A tyrosine on a β-strand, with two leucines nearby and several basic side chains around them, marks this site on a bacterial AtuA-like ferredoxin-fold domain-containing protein. The binder modelled against it is a nanobody.

Target sequence: MRVMLHEVAHCRAGDKGDTSILSLFPFDDRHFADLEREVTTERVREHLAGQVRGEVVRYVLPKLCALQFRCRQALDGGVTTSLALDTHGKGMSSRLLAMEIELSG

Starting nanobody: QLQLVESGGGLVQPGGSLRLSCEASGFTDDLLYDGWYRQAPGKQRELVAYIFFDGYTNYADSVKGRFTISRDNAKNTVYLQMNSLRPEDTAIYYCAKVVAEMPDIVKEYWGKGTPVTVSS

Modelled complex:
């Protein structure tokens, strides 16, 4: 079954220097395995290619049922120079959640 | 050497309070989160609370409203304030520090545990 990521998960955005940090949590722990399988670093890099110029690294946190992505050199336009009014990764969490994934059941 | 040392456990009556501390030393890697776990006799170790590198916290349903996790970065110490304690909170409490050791590599470090007994 194909779903939009926002239908099954919440994403928390943060920053550390030039690195945007996106933490992905399923609403239901039963979907964690689907998130881990489907939301790969390659897919995140492709999906956020317009906002991230550097490396994307994924940390799997199974005891929290969470995935964390660290995206280096993010948000070229920054809040002070962006006409889109993006703030330090906030637009990135919404953009990530627009990804389509396959649930196994 | 990388070390986590828990303290603050002990015997307390139902309704009482304890504050657990977890002092860390020797850690230089990027923090992912700190956590408190507990293990009662004959049961699996369970997550009680965690605090992310940026201060975001979450709790097991069984302790929400009674327990508070916090961190003092200046002292490299993570706390668990436990209020309104119940007999079912009796367990050995472990702190854990989870770090990004390398790109894509997560490493977990555990303390030795501090026993908490809630009993009349």
């Amino acid at each position: 079954m194909r779903v939009m990521l926002h239908e099954v998960a919440h994403c928390r955005a943060g920053d550390k220097g030039d690195t945007s940090i996106l933490s992905l949590f399923p609403f239901d722990d039963r979907h964690f395995a689907d998130l881990e399988r489907e939301v790969t670093t390659e897919r995140v890099r492709e999906h956020l290619a317009g906002q991230v110029r550097g490396e994307v690294v994924r940390y799997v946190l199974p005891k929290l049922c969470a995935l964390q992505f660290r995206c280096r050199q993010a948000l070229d336009g920054g809040v002070t120079t962006s006409l889109a009014l993006d703030t330090h990764g906030k637009g990135m969490s919404s953009r990530l959640l627009a990804m389509e994934i396959e649930l196994s059941g | 050497q990388l070390q986590l040392v828990e303290s603050g456990g002990g015997l307390v009556q139902p309704g009482g309070s304890l504050r657990l501390s977890c002092e860390a030393s020797g850690f230089t890697d990027d923090l992912l989160y700190d956590g408190w776990y507990r293990q009662a006799p004959g049961k699996q170790r369970e997550l009680v609370a965690y605090i992310f590198f940026d201060g975001y916290t979450n709790y097991a349903d069984s302790v929400k409203g009674r327990f508070t996790i916090s961190r003092d970065n200046a002292k490299n110490t993570v706390y668990l304030q436990m209020n309104s304690l119940r007999p079912e909170d009796t367990a050995i409490y472990y702190c854990a520090k989870v770090v990004a050791e390398m790109p894509d590599i997560v490493k977990e470090y555990w303390g030795k545990g501090t026993p908490v007994t809630v009993s009349s």

All structures and binding outcomes here come from computed interfaces, with no experiment behind them. Residues are numbered sequentially along each chain, without an antibody numbering scheme.

At the start, the binder's Leu32, Ala100 and Val106 surround that tyrosine, target Tyr59, while its Tyr33, Tyr50 and Phe52 cover the patch around target Leu61 and Leu64. Salt bridges join binder Asp30 to target Lys16 and Arg70, Asp54 to target Arg12, and Glu108 to target Lys63. Each mutant is compared with the template, meaning the best design so far.

The first mutant has tyrosine in place of Asp104, a CDR3 residue that hydrogen-bonds to the backbone of target Arg58. Predicted binding is far weaker. No reliable arrangement of the complex emerges, so the cause must be inferred: a bulky ring probably cannot reproduce the carboxylate's bond.

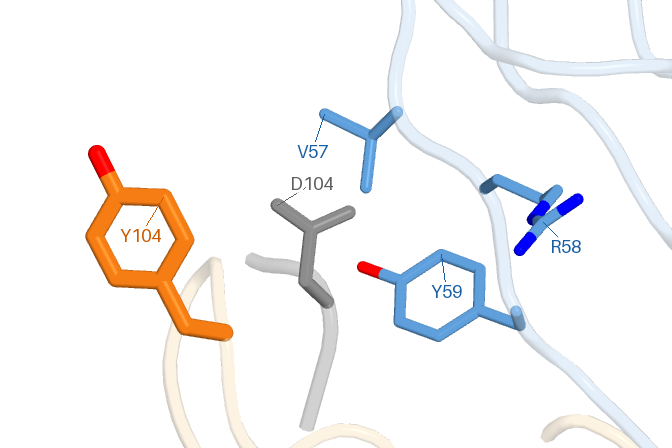
Tyrosine (orange) in place of Asp104 (gray), overlaid on the template's pose near target Val57, Arg58 and Tyr59 (blue). The close-ups each come from a single predicted structure, whose polar contacts are dashed; the text follows the consensus of the predictions, so the two can differ.

In CDR1, isoleucine goes in place of Tyr33, which lies against target Leu61 and Leu64. This is predicted to destabilize the complex greatly, leaving its geometry uncertain. Isoleucine is hydrophobic, but its short, branched shape may not span both leucines.

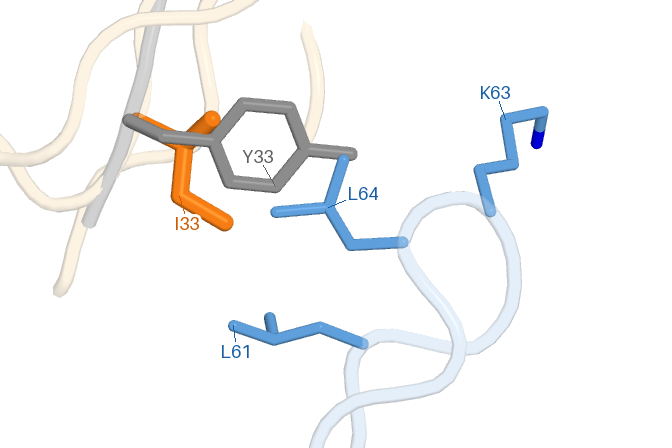
Isoleucine in place of Tyr33, overlaid on the template's pose near target Leu61, Lys63 and Leu64.

Next door, lysine in place of Leu32 changes a side chain that rests on target Tyr59. Predicted affinity is much lower, with no dependable binding mode. A positive charge is probably costly to bury here, especially near target Arg70.

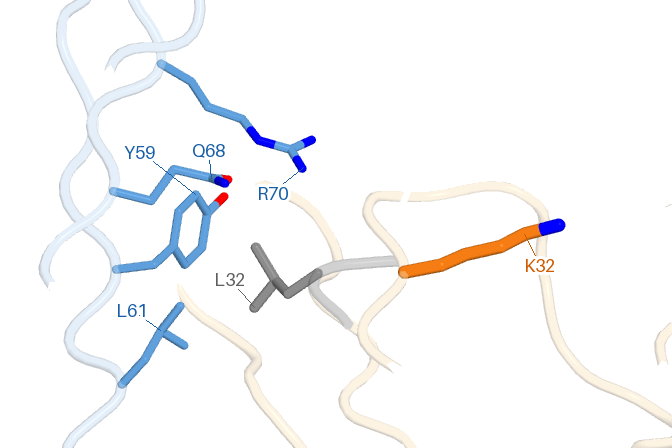
Lysine in place of Leu32, overlaid on the template's pose near target Tyr59, Leu61, Gln68 and Arg70.

Phenylalanine in place of Tyr33 removes the hydroxyl from the ring that covers target Leu61 and Leu64. The mutant is a far poorer predicted binder and cannot be placed with confidence. The hydroxyl seems to matter, although the leucine contacts do not explain why.

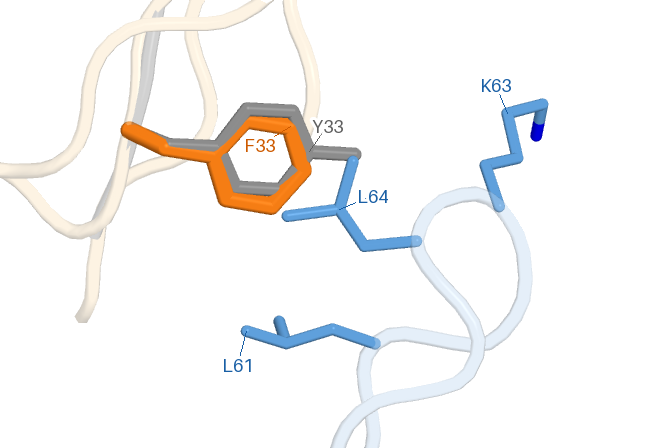
Phenylalanine in place of Tyr33, overlaid on the template's pose near target Leu61, Lys63 and Leu64.

In CDR3, phenylalanine goes in place of Ile105, which grazes target Tyr59. This mutant is predicted to bind much more weakly, in no settled orientation. With so little direct contact to lose, the ring may instead disturb the loop's shape.

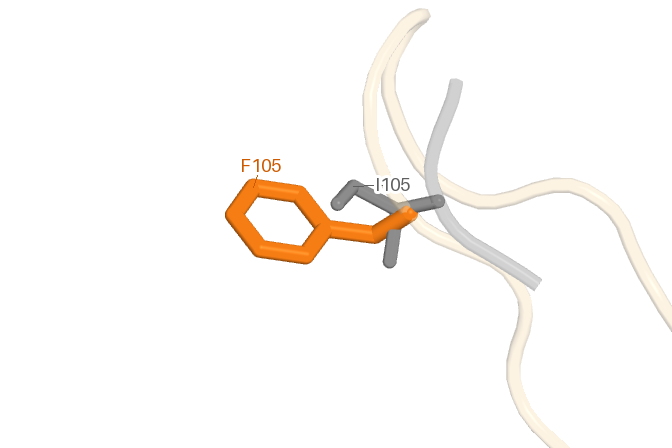
Phenylalanine in place of Ile105, overlaid on the template's pose.

Phenylalanine in place of Asp104 returns to the residue bonded to the backbone of target Arg58. Predicted affinity is far lower, and the complex is poorly defined. This side chain cannot make the hydrogen bond, and its bulk may add to the cost. The starting design remains the template.

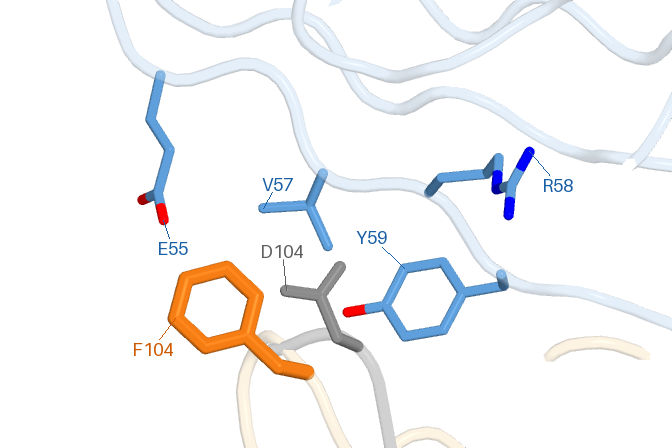
Phenylalanine in place of Asp104, overlaid on the template's pose near target Glu55, Val57, Arg58 and Tyr59.

In CDR2, alanine in place of Phe53 removes a ring that sits against target Ile21. The mutation is predicted to stabilize the complex and joins the template. Ala53 only brushes target Lys16 and Arg70, so new contacts do not explain the gain. Perhaps the ring keeps the rest of the binder from seating well.

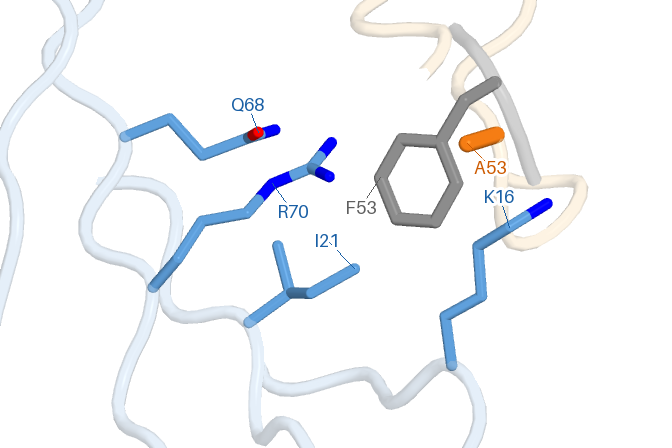
Alanine in place of Phe53, with target Lys16, Ile21, Gln68 and Arg70.

Leucine in place of Tyr50 alters CDR2 where it meets target Leu64. Predicted binding is much weaker, with no trustworthy placement of the binder. The broad tyrosine ring probably covers the target leucine in a way that a shorter aliphatic chain cannot.

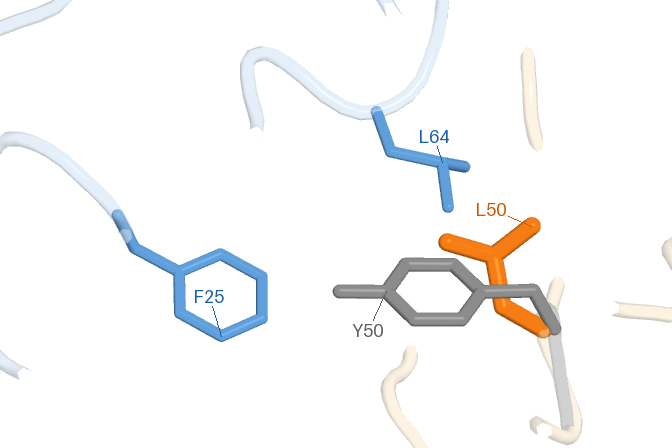
Leucine in place of Tyr50, overlaid on the template's pose near target Phe25 and Leu64.

A double mutant carries threonine in place of Tyr56 and leucine in place of Asp104. Tyr56, in CDR2, lies against target Arg12, while Asp104 in this template only skims target Val57, Arg58 and Tyr59. The pair is predicted to destabilize the complex severely, and no clear binding mode remains. Losing the ring, the carboxylate or both could be responsible.

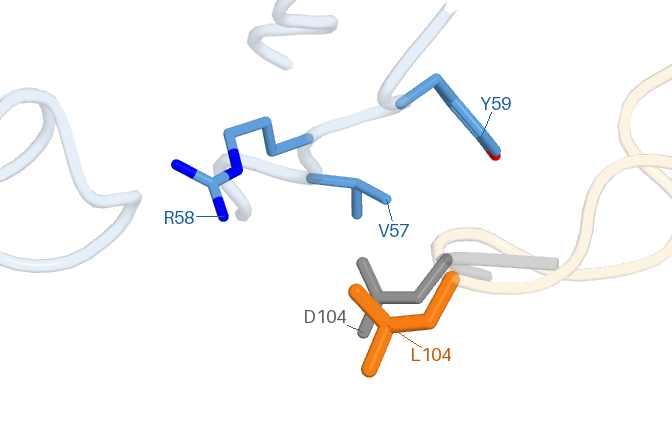
Leucine in place of Asp104, overlaid on the template's pose near target Val57, Arg58 and Tyr59.

Another pairing puts phenylalanine in place of Tyr56, against target Arg12, and glycine in place of Met102, a CDR3 residue in light contact with target Tyr59. Predicted affinity is higher, and both mutations are carried forward. Phe56 still rests on the arginine, and Gly102 still grazes the tyrosine. Glycine may let the loop turn more easily, but the contacts offer no explanation and neither mutation can be credited alone.

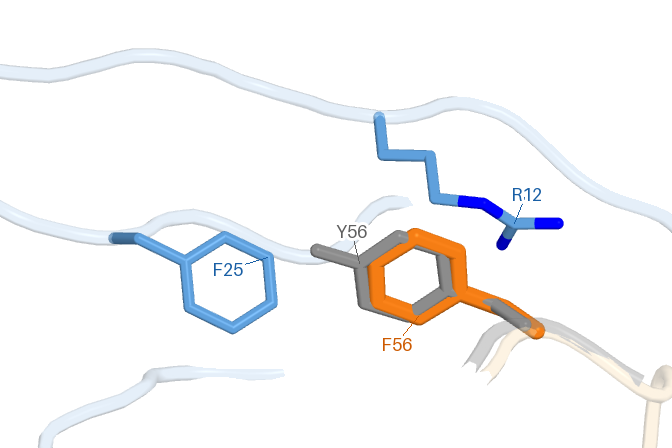
Phenylalanine in place of Tyr56, with target Arg12 and Phe25.

Tryptophan in place of Leu32, which leans on target Tyr59, comes with alanine in place of Asp104, which skims target residues 57 to 59. The mutant is a much poorer predicted binder. The nanobody shifts, bringing Trp32 against target Gly14, Ile21 and Ser23 and leaving Ala104 in faint contact with target Tyr59 and Arg70. Binder Phe56 gains contact with target His10, but Leu31 loses its backbone hydrogen bond to target Arg70, and Tyr33 and Leu47 leave target Leu61 and Leu64, respectively. Tryptophan may be too large for the leucine's space, though the alanine could contribute.

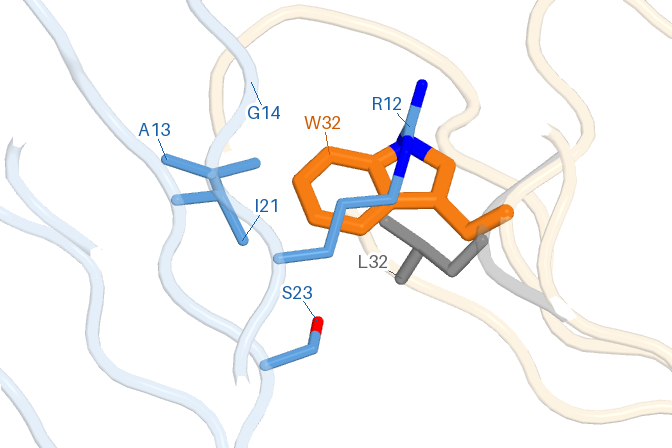
Tryptophan in place of Leu32, with the template overlaid on the new pose near target Arg12, Gly14, Ile21 and Ser23.

Glutamine in place of Tyr50, the ring on target Leu64, is combined with phenylalanine in place of Ile105, at the edge of target Tyr59. Predicted binding is far weaker, and the binder's position is unresolved. Phe105 alone has this effect on the starting design, so the result says little about glutamine.

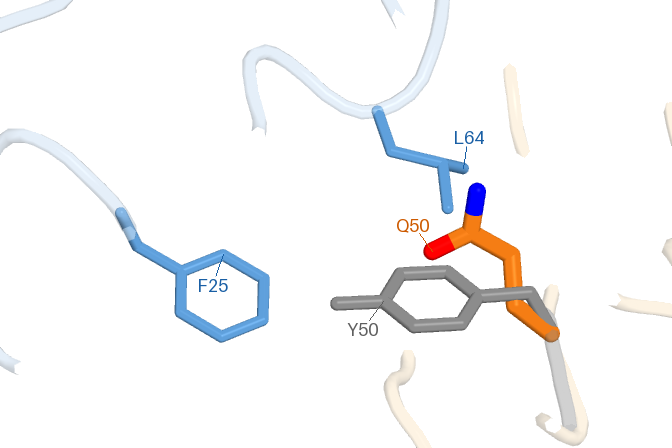
Glutamine in place of Tyr50, overlaid on the template's pose near target Phe25 and Leu64.

Isoleucine in place of Leu32 moves the branch point of the side chain on target Tyr59. Predicted affinity is essentially unchanged, and the template keeps leucine. Ile32 holds the tyrosine contact and also reaches target Leu61, suggesting that either medium-sized aliphatic residue fits.

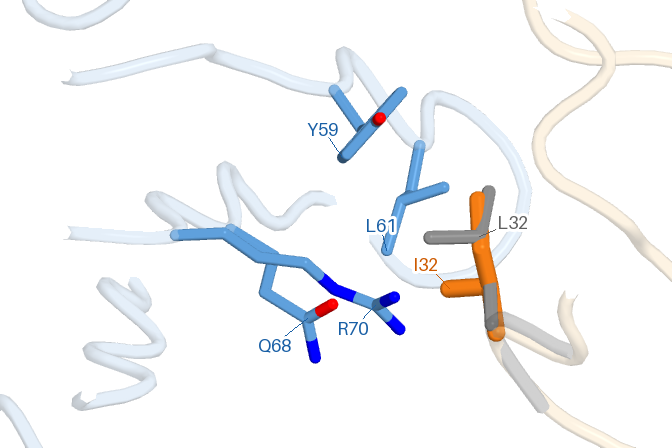
Isoleucine in place of Leu32, with target Tyr59, Leu61, Gln68 and Arg70.

Isoleucine in place of Leu32 is then paired with threonine in place of Ile105. Both old residues meet target Tyr59, the second only lightly. Predicted binding is about as strong as the template's, and neither mutation is kept. Ile32 again contacts target Tyr59 and Leu61, while binder Tyr33 and Val106 come away from that leucine. Thr105 just brushes the tyrosine, so a small β-branched residue seems acceptable there.

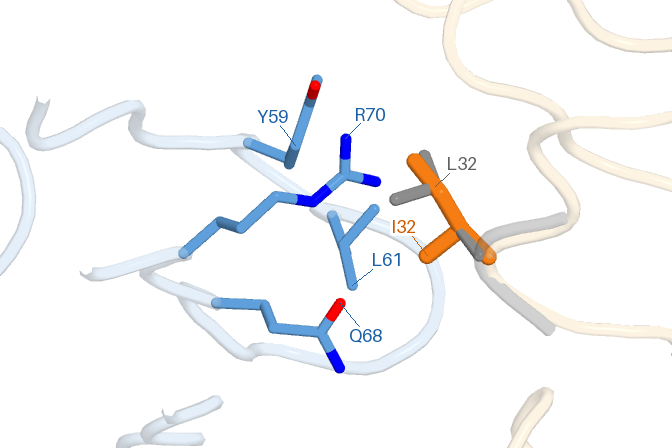
Isoleucine in place of Leu32 in the double mutant, with target Tyr59, Leu61, Gln68 and Arg70.

The next mutant has leucine in place of Tyr33, which covers target Leu61 and Leu64, and tyrosine in place of Phe52, which sits on target Ser23, Phe25 and Leu64. It is predicted to bind far more weakly and yields no convincing complex. Losing Tyr33 could be enough, given the single mutants there, so the effect of Tyr52 stays unknown.

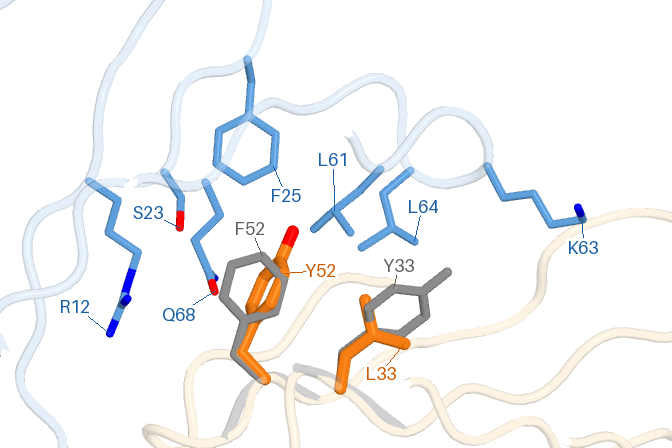
Leucine in place of Tyr33 and tyrosine in place of Phe52, overlaid on the template's pose near target Ser23, Phe25, Leu61 and Leu64.

Glutamate in place of Asp104 adds a methylene to the side chain that skims target Val57, Arg58 and Tyr59. The mutant is predicted to bind more tightly and becomes the template. Glu104 hydrogen-bonds to target Thr41 and to the backbone of target Arg58, and also lies against that arginine. The extra length probably brings the carboxylate to partners that aspartate reaches poorly in this setting.

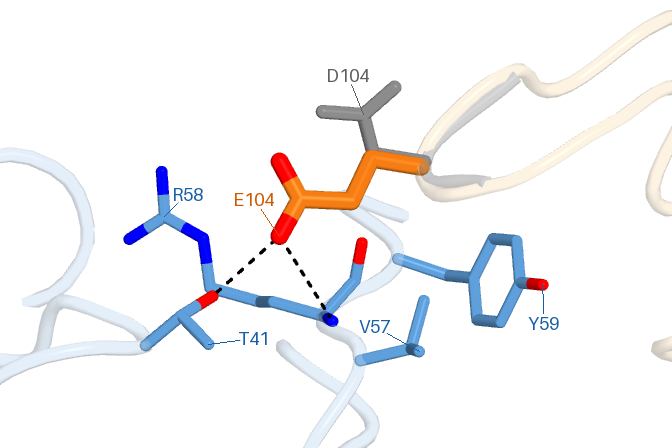
Glutamate in place of Asp104, with target Thr41, Val57, Arg58 and Tyr59.

Leucine in place of Ala100 enlarges a CDR3 side chain set against target Tyr59. Predicted affinity is much lower, with no well-defined fit. The methyl group likely fills the available room, so leucine would crowd the ring.

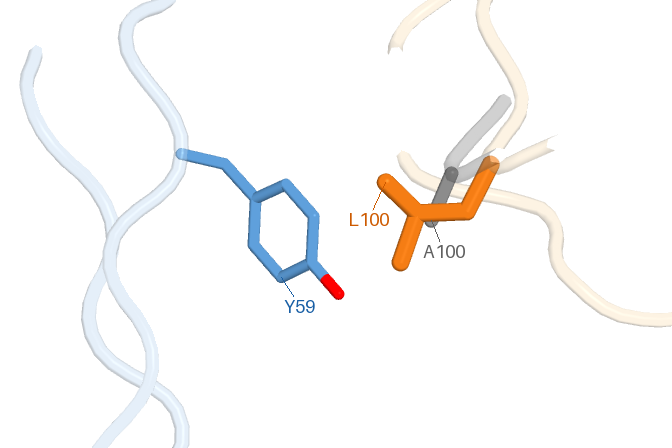
Leucine in place of Ala100, overlaid on the template's pose near target Tyr59.

Threonine in place of Glu104 changes the residue hydrogen-bonded to target Thr41 and the Arg58 backbone. It gives a poorer predicted binder, so glutamate stays. Thr104 makes only glancing contact with target Arg58 and Tyr59. Although polar, it appears too short to keep those bonds.

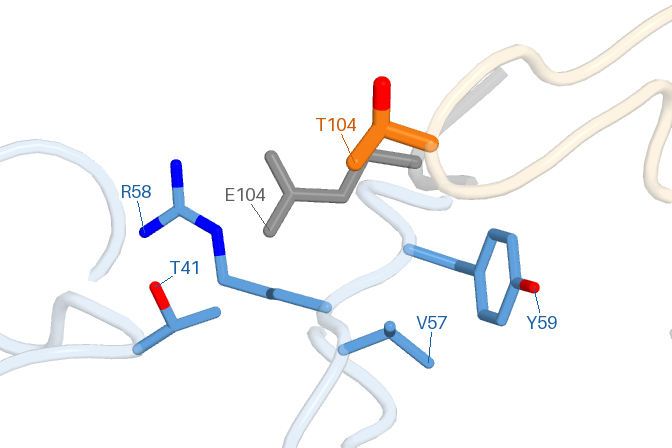
Threonine in place of Glu104, with target Thr41, Val57, Arg58 and Tyr59.

The best design overall has alanine in place of Phe53, phenylalanine in place of Tyr56, glycine in place of Met102 and glutamate in place of Asp104. Its interface is modelled with confidence, and its predicted binding is far stronger than the starting design's.

Final nanobody: QLQLVESGGGLVQPGGSLRLSCEASGFTDDLLYDGWYRQAPGKQRELVAYIFADGFTNYADSVKGRFTISRDNAKNTVYLQMNSLRPEDTAIYYCAKVVAEGPEIVKEYWGKGTPVTVSS

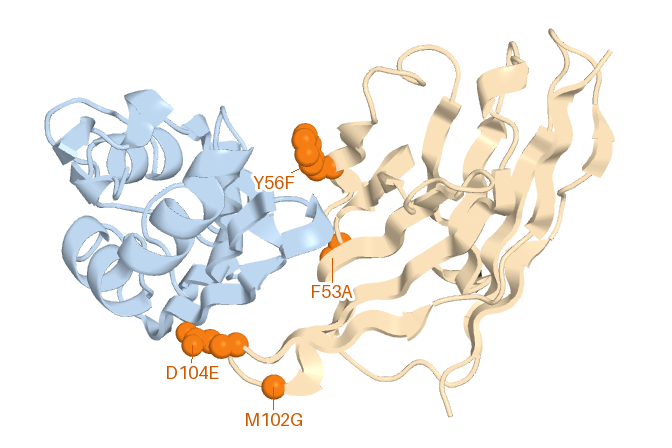
The final complex, with the target pale blue, the binder pale orange and the side chains that differ from the start as orange spheres.

The predictions favor a binder that fits closely around target Tyr59, with leucine or isoleucine at binder position 32 and a small alanine at 100. Over target Leu61 and Leu64 they favor tyrosine at 33, where even phenylalanine falls far short, supported by tyrosine at 50. At 104 they favor glutamate, long enough to reach target Thr41 and the Arg58 backbone, and at 53 alanine over phenylalanine. An aromatic ring at 56 lies on target Arg12, with phenylalanine favored in the company of Gly102.

The modelled interface also rests on contacts never tested alone: binder Phe52 on target Phe25 and its neighbours, Val106 on target Tyr59 and Leu61, the Leu31 backbone on target Arg70, and acidic Asp54 and Glu108 opposite target Arg12 and Lys63. The predictions disfavor lysine at binder position 32, leucine at 50 or 100, phenylalanine at 105, and aromatic rings or threonine at 104.